Mutations in a nanobody designed against a Burkholderiales protein-tyrosine-phosphatase

The site on this protein-tyrosine-phosphatase posed a problem of polar chemistry. Its helices, strands and loops mixed acidic and basic side chains with glycine-containing stretches, and any polar group that a binder shielded from water would need a new partner. All structures were modeled, and every effect on binding should be read as a prediction.

Target sequence: MGFQMLEHQLAKTRVLFVCMGNVCRSPVAQAVFEKKLTQSGLAACIEVDSAGTGDHHVGQKPDSRSQHAAAFRGYSLIGQVARQITAEDFDHFDMILAMDWQNMRELQNLAPPQHRHKIELVMRYAQNSDDAEVPDPYYEEQHAFNKVVDYLEDAATGLLDVVKRRAPQPVAA

Starting nanobody sequence: EVQLVESGGGLVQAGGSLRLSCVASGIAALSFSLAWYRQPPGNERDWVATIRWRGTYYADSVKGRFTVSRDNAKNTLYLQMNSLEPEDTATYYCWDRAYEIWGQGTLVTVSS

Here is the predicted structure of the unmutated complex.
Amino acid sequence: MGFQMLEHQLAKTRVLFVCMGNVCRSPVAQAVFEKKLTQSGLAACIEVDSAGTGDHHVGQKPDSRSQHAAAFRGYSLIGQVARQITAEDFDHFDMILAMDWQNMRELQNLAPPQHRHKIELVMRYAQNSDDAEVPDPYYEEQHAFNKVVDYLEDAATGLLDVVKRRAPQPVAA
Amino acid sequence: EVQLVESGGGLVQAGGSLRLSCVASGIAALSFSLAWYRQPPGNERDWVATIRWRGTYYADSVKGRFTVSRDNAKNTLYLQMNSLEPEDTATYYCWDRAYEIWGQGTLVTVSS
């Protein structure tokens, strides 16, 4: 009995992580959350993607410092390529998770009014940190990139709990 | 176990076309973000194309010539390669992000 046998069973939740360039923070958020979904058996039914509000980095790989920090913690950014958010993304995704208030403001300006409720700060889901933002590490030392991973692991843990509670669990044979 | 198997590679003359396939087994469905990479002889793997739920994205060197697509019912990712050039010679790999797995590769050789 595979997931495919239930015609039209939709992805339970579709999650988009957003920062400005889609090269430093949102690729890490995607990789961290994808790993947690795979470890929980949800990779095929919870959709994850990332995007940027701007277009200056479209087609680029994630920032090498972010790749280093992620890889040190066991996360791969391989296969990610920066893209700009589109109008269709606001309709398609159920949750659109911003890294900081600047991302939030830009998303609110781009989103059709009926979809603005989908936009939240990703750190809303953090279980251990009170910080509202994932700080932009661009002008900082490697330690700041490592801290981004810490923030996003915290947020992704809480986010995983939310999406798990929504989904009926397949019975393992 | 989850496996990706590429096929469709071979020898082709410049200007020709090939269609690569990447078939998944051991999973109920391909993930939502899939990519093609290629590794030219003696070089590192380079990104070629990515497909997401609605959008496709291409490296500048292949834009307009290559088309990525997927068939979820067959758990298959495709790469249609047209107007092939000798510089396209490489081993082509598919990549599934959610499972963090590569296929074994399929060799494409483009002769001048």

Numbering was sequential along each chain, without an antibody scheme. All mutations were in the nanobody, and each mutant was compared with the parent, the best design up to that point.

The first mutant combined A29->Y and S33->T in CDR1 of the starting design, whose position on the target was too uncertain to assign contacts. It outperformed that design in silico and became the parent. Y29 lay against target Q9 and A44 and hydrogen-bonded to the A44 backbone, while T33 only grazed the surface. The larger, hydrogen-bonding ring may have supplied an anchor, although the mutations were not separated.

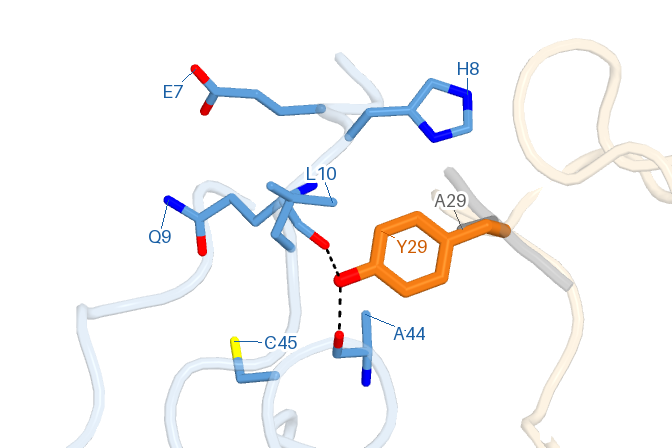
A29->Y near target Q9 and A44, with the old side chain gray, the new one orange and target residues blue. Throughout, dashed lines are the polar contacts of just the one model drawn; the text follows the consensus of the predictions, so the two can differ.

R52->S in CDR2 was paired with A98->S in CDR3. R52 had formed a salt bridge with target D49 and hydrogen bonds to the S50 and V81 backbone; the A98 backbone had bonded to target T38. Predicted affinity decreased sharply, and no reliable binding mode emerged. Serine probably lacked the reach and charge to engage D49.

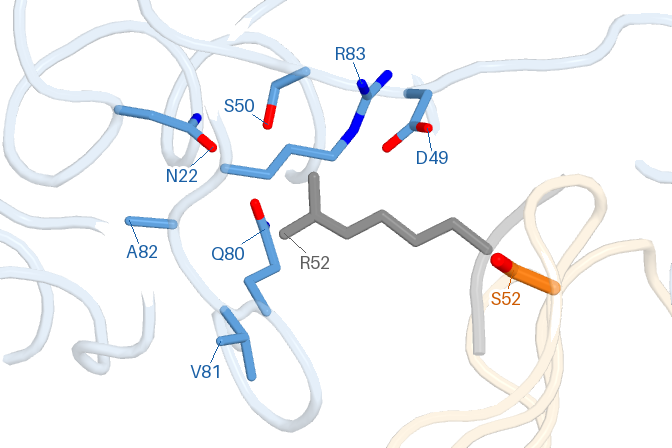
R52->S near target D49, S50 and V81.

T33->F and A35->E changed CDR1 residues that had brushed target G79 and, for T33, also Q30, V48 and D49. The pair was predicted to be severely damaging, leaving the docking unresolved. Such light contacts explained little, but there may have been no room for larger side chains.

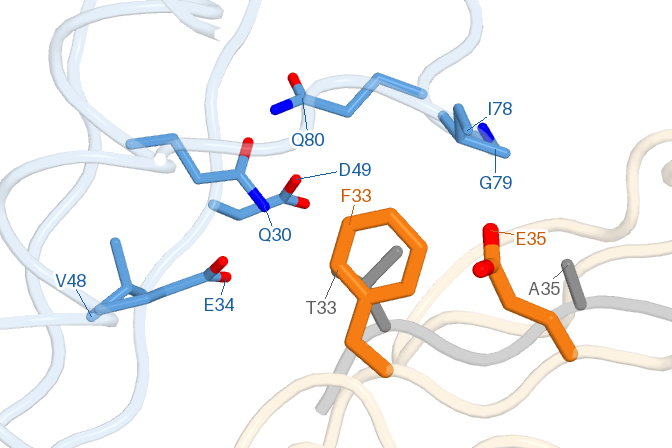
T33->F and A35->E near target Q30, D49 and G79.

G26->S altered a CDR1 residue without steady contacts, while R97->K replaced a CDR3 arginine that had paired with target E34, rested on Q80 and bonded to the S76 and I78 backbone. This mutant underperformed in silico and could not be placed reliably. Lysine kept the charge but perhaps not the geometry for those backbone bonds.

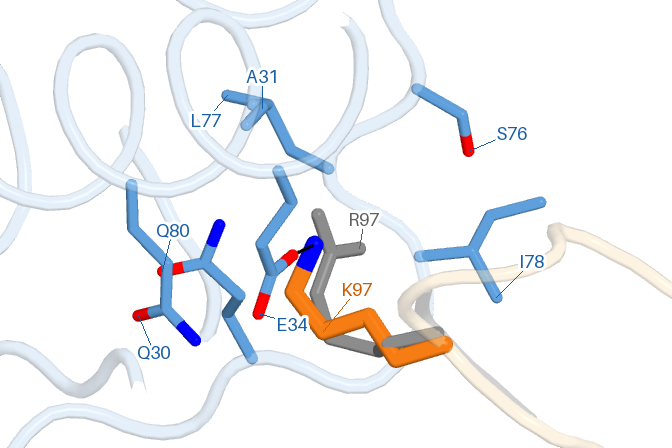
R97->K near target E34, S76 and I78.

In CDR2, T50->Y removed a hydrogen-bond partner of the target G79 backbone, and R52->K altered the partner of D49. A large decrease in predicted affinity followed, with no settled orientation. Since lysine could still pair with aspartate, crowding by the tyrosine was a plausible cause.

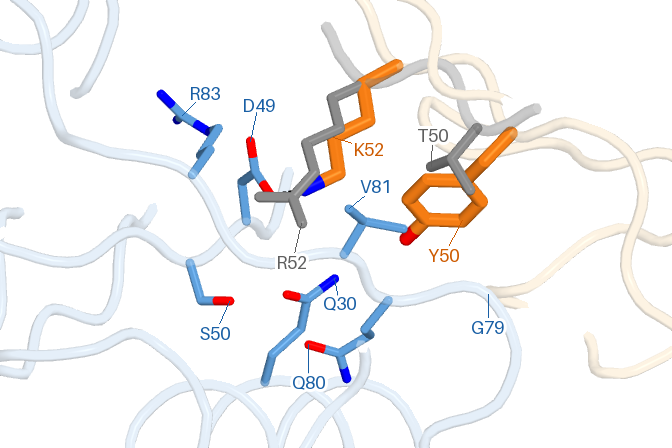
T50->Y and R52->K near target D49, G79 and V81.

F32->W enlarged a CDR1 ring lying on target E47, and R97->N shortened the residue spanning target E34, S76 and I78. The mutant greatly underperformed in silico, its placement uncertain. Tryptophan may have been too bulky, or asparagine too short to reach the target backbone.

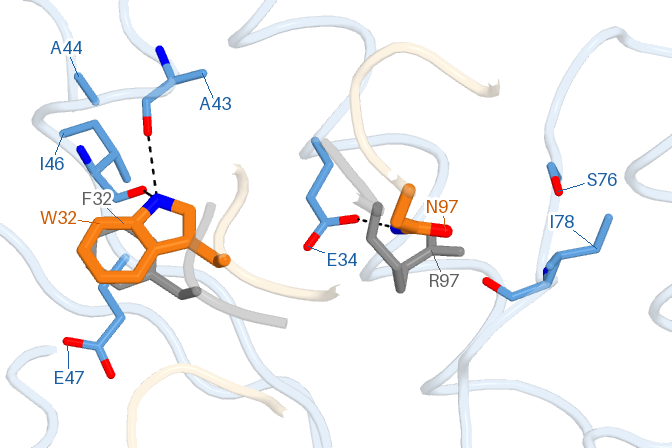
F32->W and R97->N near target E34, E47 and S76.

T50->S trimmed the residue bonded to target G79, while Y57->R replaced a CDR2 ring resting on target V81 and R83. Together they were predicted to be highly damaging, and no dependable complex formed. Repulsion between the new arginine and R83 could have contributed.

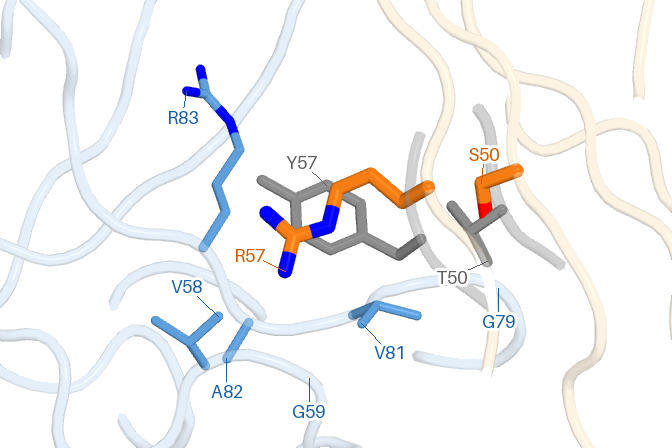
T50->S and Y57->R near target G79, V81 and R83.

W53->T removed a CDR2 ring that had covered target E47, E88, H92 and F93, and R97->N again replaced the partner of target E34. Predicted affinity decreased, and the binding mode was ill defined. Asparagine had now featured in two losses, consistent with insufficient reach, though threonine could have shared the blame.

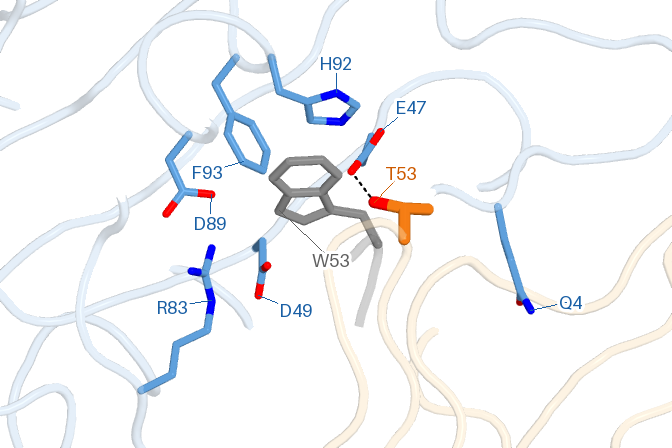
W53->T near target E47, H92 and F93.

F32->L and T33->S changed the ring on target E47 and its neighbor, which lightly touched target Q30. The mutant underperformed by a wide margin in silico, with no trustworthy placement. The flat ring or the threonine methyl may have helped shape CDR1.

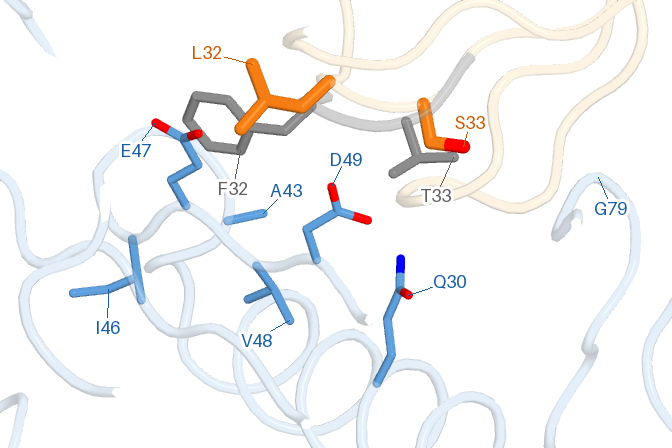
F32->L and T33->S near target Q30 and E47.

W53->P and R97->Q replaced the ring over target H92 and F93 and the arginine paired with target E34. Predicted affinity increased substantially, and this mutant became the parent. P53 sat against target E47 and D49. Q97 gave up the salt bridge but bonded to the target S76 and G79 backbone and lay along L77 and Q80. Nanobody R52 gained bonds to target Q30 and S50, while nanobody Y29 and W95 each lost a backbone bond. Proline may have stiffened CDR2 while a neutral amide suited the target loop, but neither was tested alone.

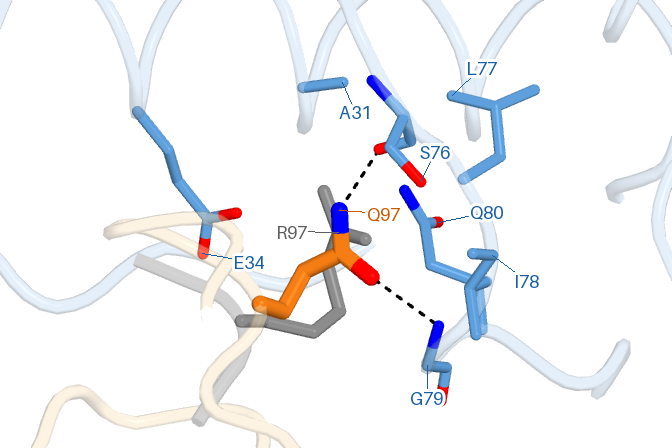
R97->Q near target S76, L77, G79 and Q80.

In CDR3, A98->Y enlarged a residue against target E34, and Y99->E replaced a ring on target T38 and A43. The combination was predicted to be very damaging and gave no credible docking. It probably crowded the helix or put a charge where a ring had fitted.

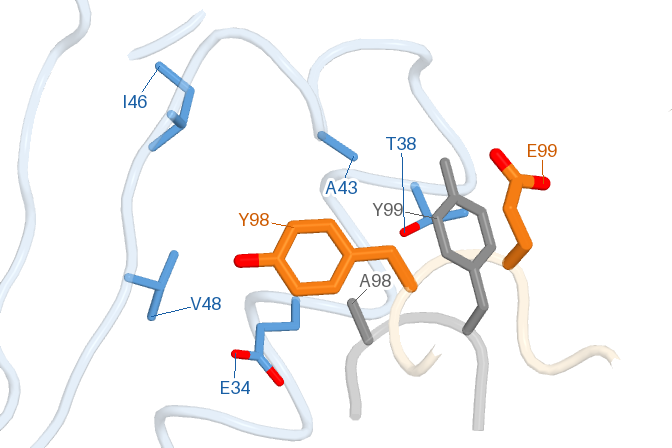
A98->Y and Y99->E near target E34, T38 and A43.

R54->M in CDR2 and E100->Y in CDR3 replaced the salt-bridge partners of target D89 and K35, respectively. This mutant underperformed in silico. M54 still lay on target E88, H92 and F93, and Y100 retained the glutamate's contacts with target Y75 and S76. Packing apparently did not compensate for one or both lost ion pairs, and nanobody R52 also lost its bonds to target Q30 and the S50 side chain.

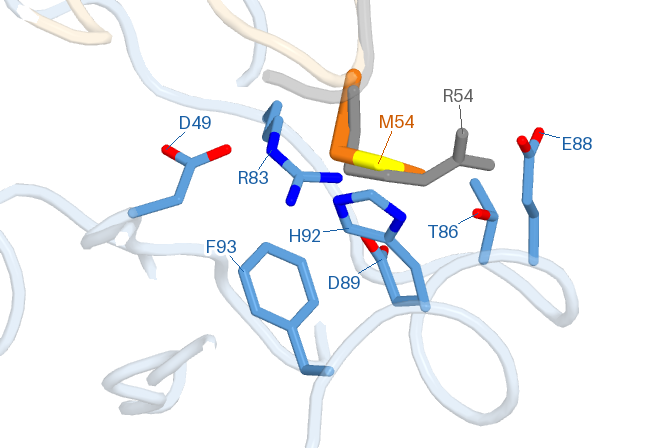
R54->M near target E88, D89, H92 and F93.

R52->I removed the charge facing target D49, and Y57->S removed the ring on target R83. Predicted affinity decreased steeply, and the nanobody found no consistent position. Like serine earlier, isoleucine could not pair with D49, though the missing ring may also have mattered.

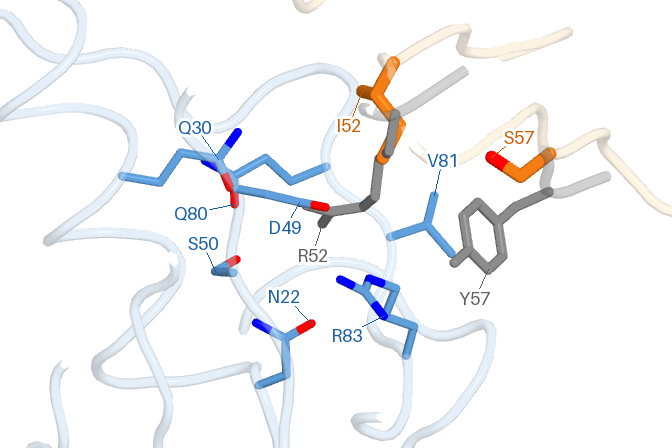
R52->I and Y57->S near target D49, V81 and R83.

R52->K and R54->N changed the arginines paired with target D49 and D89. The mutations were predicted to be advantageous, and the mutant became the parent. K52 kept the D49 salt bridge and the bond to the target V81 backbone, N54 lay against target F3 and R83, and nanobody T50 gained packing on V81. Less positive charge near R83 may have helped. In hindsight, T50->Y and E100->Y looked the likelier liabilities in their mutants, since lysine at 52 and loss of the D89 pair were both accommodated here.

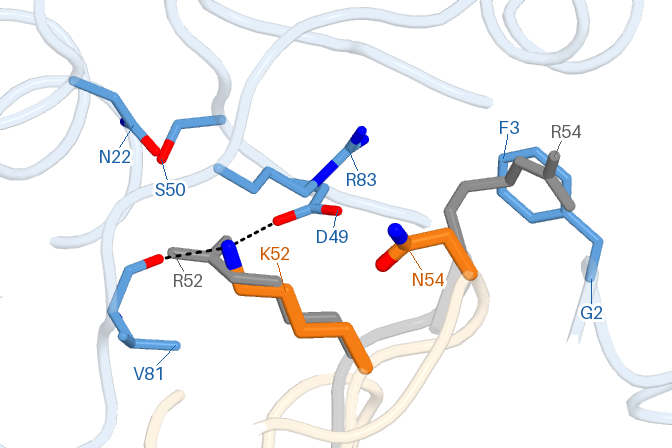
R52->K and R54->N near target F3, D49 and R83.

Y29->A and Q97->R restored two starting residues. Y29 by then lay on target H8 and Q9, bonded to the H8 backbone, and Q97 held the target S76 and G79 backbone. The mutant markedly underperformed in silico. A29 made no lasting contact, R97 regained target E34 but lost G79, and nanobody T33 lost a bond to target Q30. The restored salt bridge evidently did not offset these losses, whose separate costs were unknown.

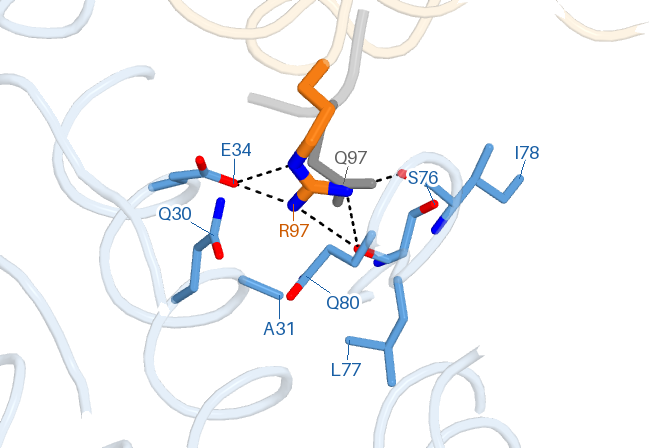
Q97->R near target E34, S76 and I78.

F32->P and T33->S altered residues that had packed against target L6 and E47 and hydrogen-bonded to target Q30, respectively. They were predicted to be strongly damaging, and the complex became indeterminate. Proline removed the ring and may have distorted CDR1.

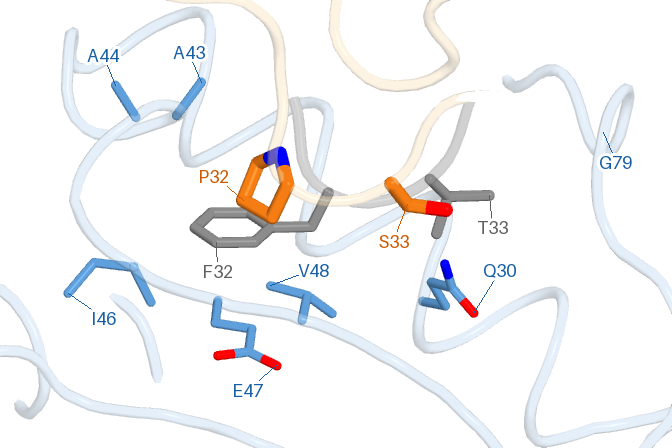
F32->P and T33->S near target Q30 and E47.

T33->S, at the partner of target Q30, was combined with G55->R, at a CDR2 glycine just touching target M1. Predicted affinity decreased greatly, with no clear binding mode. Arginine may have strained the loop, but every mutant carrying T33->S had fared poorly, so the threonine methyl may also have mattered.

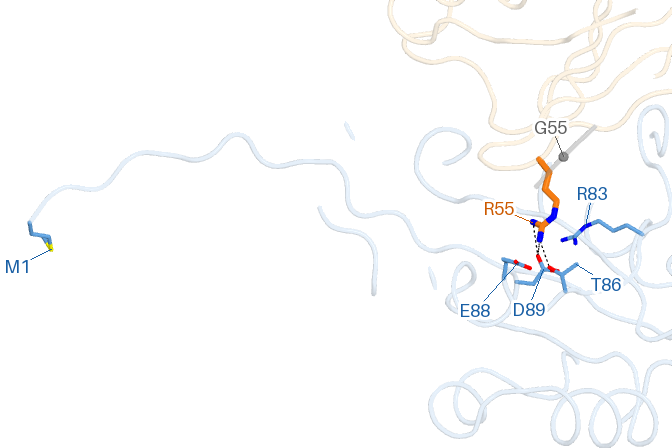
G55->R near target M1 and R83.

The best design carried A29->Y, S33->T, R52->K, W53->P, R54->N and R97->Q. It far outperformed the starting design in silico, and its interface was modeled with confidence.

Final nanobody sequence: EVQLVESGGGLVQAGGSLRLSCVASGIAYLSFTLAWYRQPPGNERDWVATIKPNGTYYADSVKGRFTVSRDNAKNTLYLQMNSLEPEDTATYYCWDQAYEIWGQGTLVTVSS

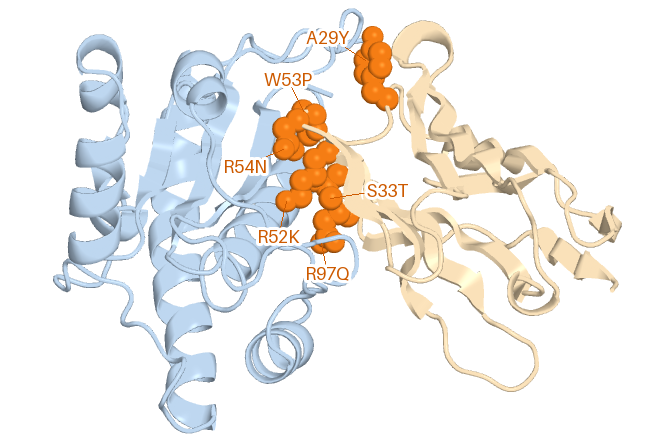
The final complex, with the target pale blue, the nanobody pale orange and side chains differing from the start as orange spheres.

The predictions favored a binder that satisfied the backbone of the target loop from S76 to V81, using glutamine at 97, threonine at 50 and framework Y37, with nanobody W95 and W102 covering target I78. They favored a positive residue at 52 for target D49 and glutamate at 100 for target K35, whereas ion pairs with target E34 and D89 appeared dispensable. Aromatic rings were preferred at 29, 57 and 99, phenylalanine at 32, threonine at 33, and proline and asparagine at 53 and 54. With the caveat that all mutations came in pairs, the predictions argued against bulk at 33, 35, 50, 55 and 98, a neutral residue at 52, and added positive charge beside target R83.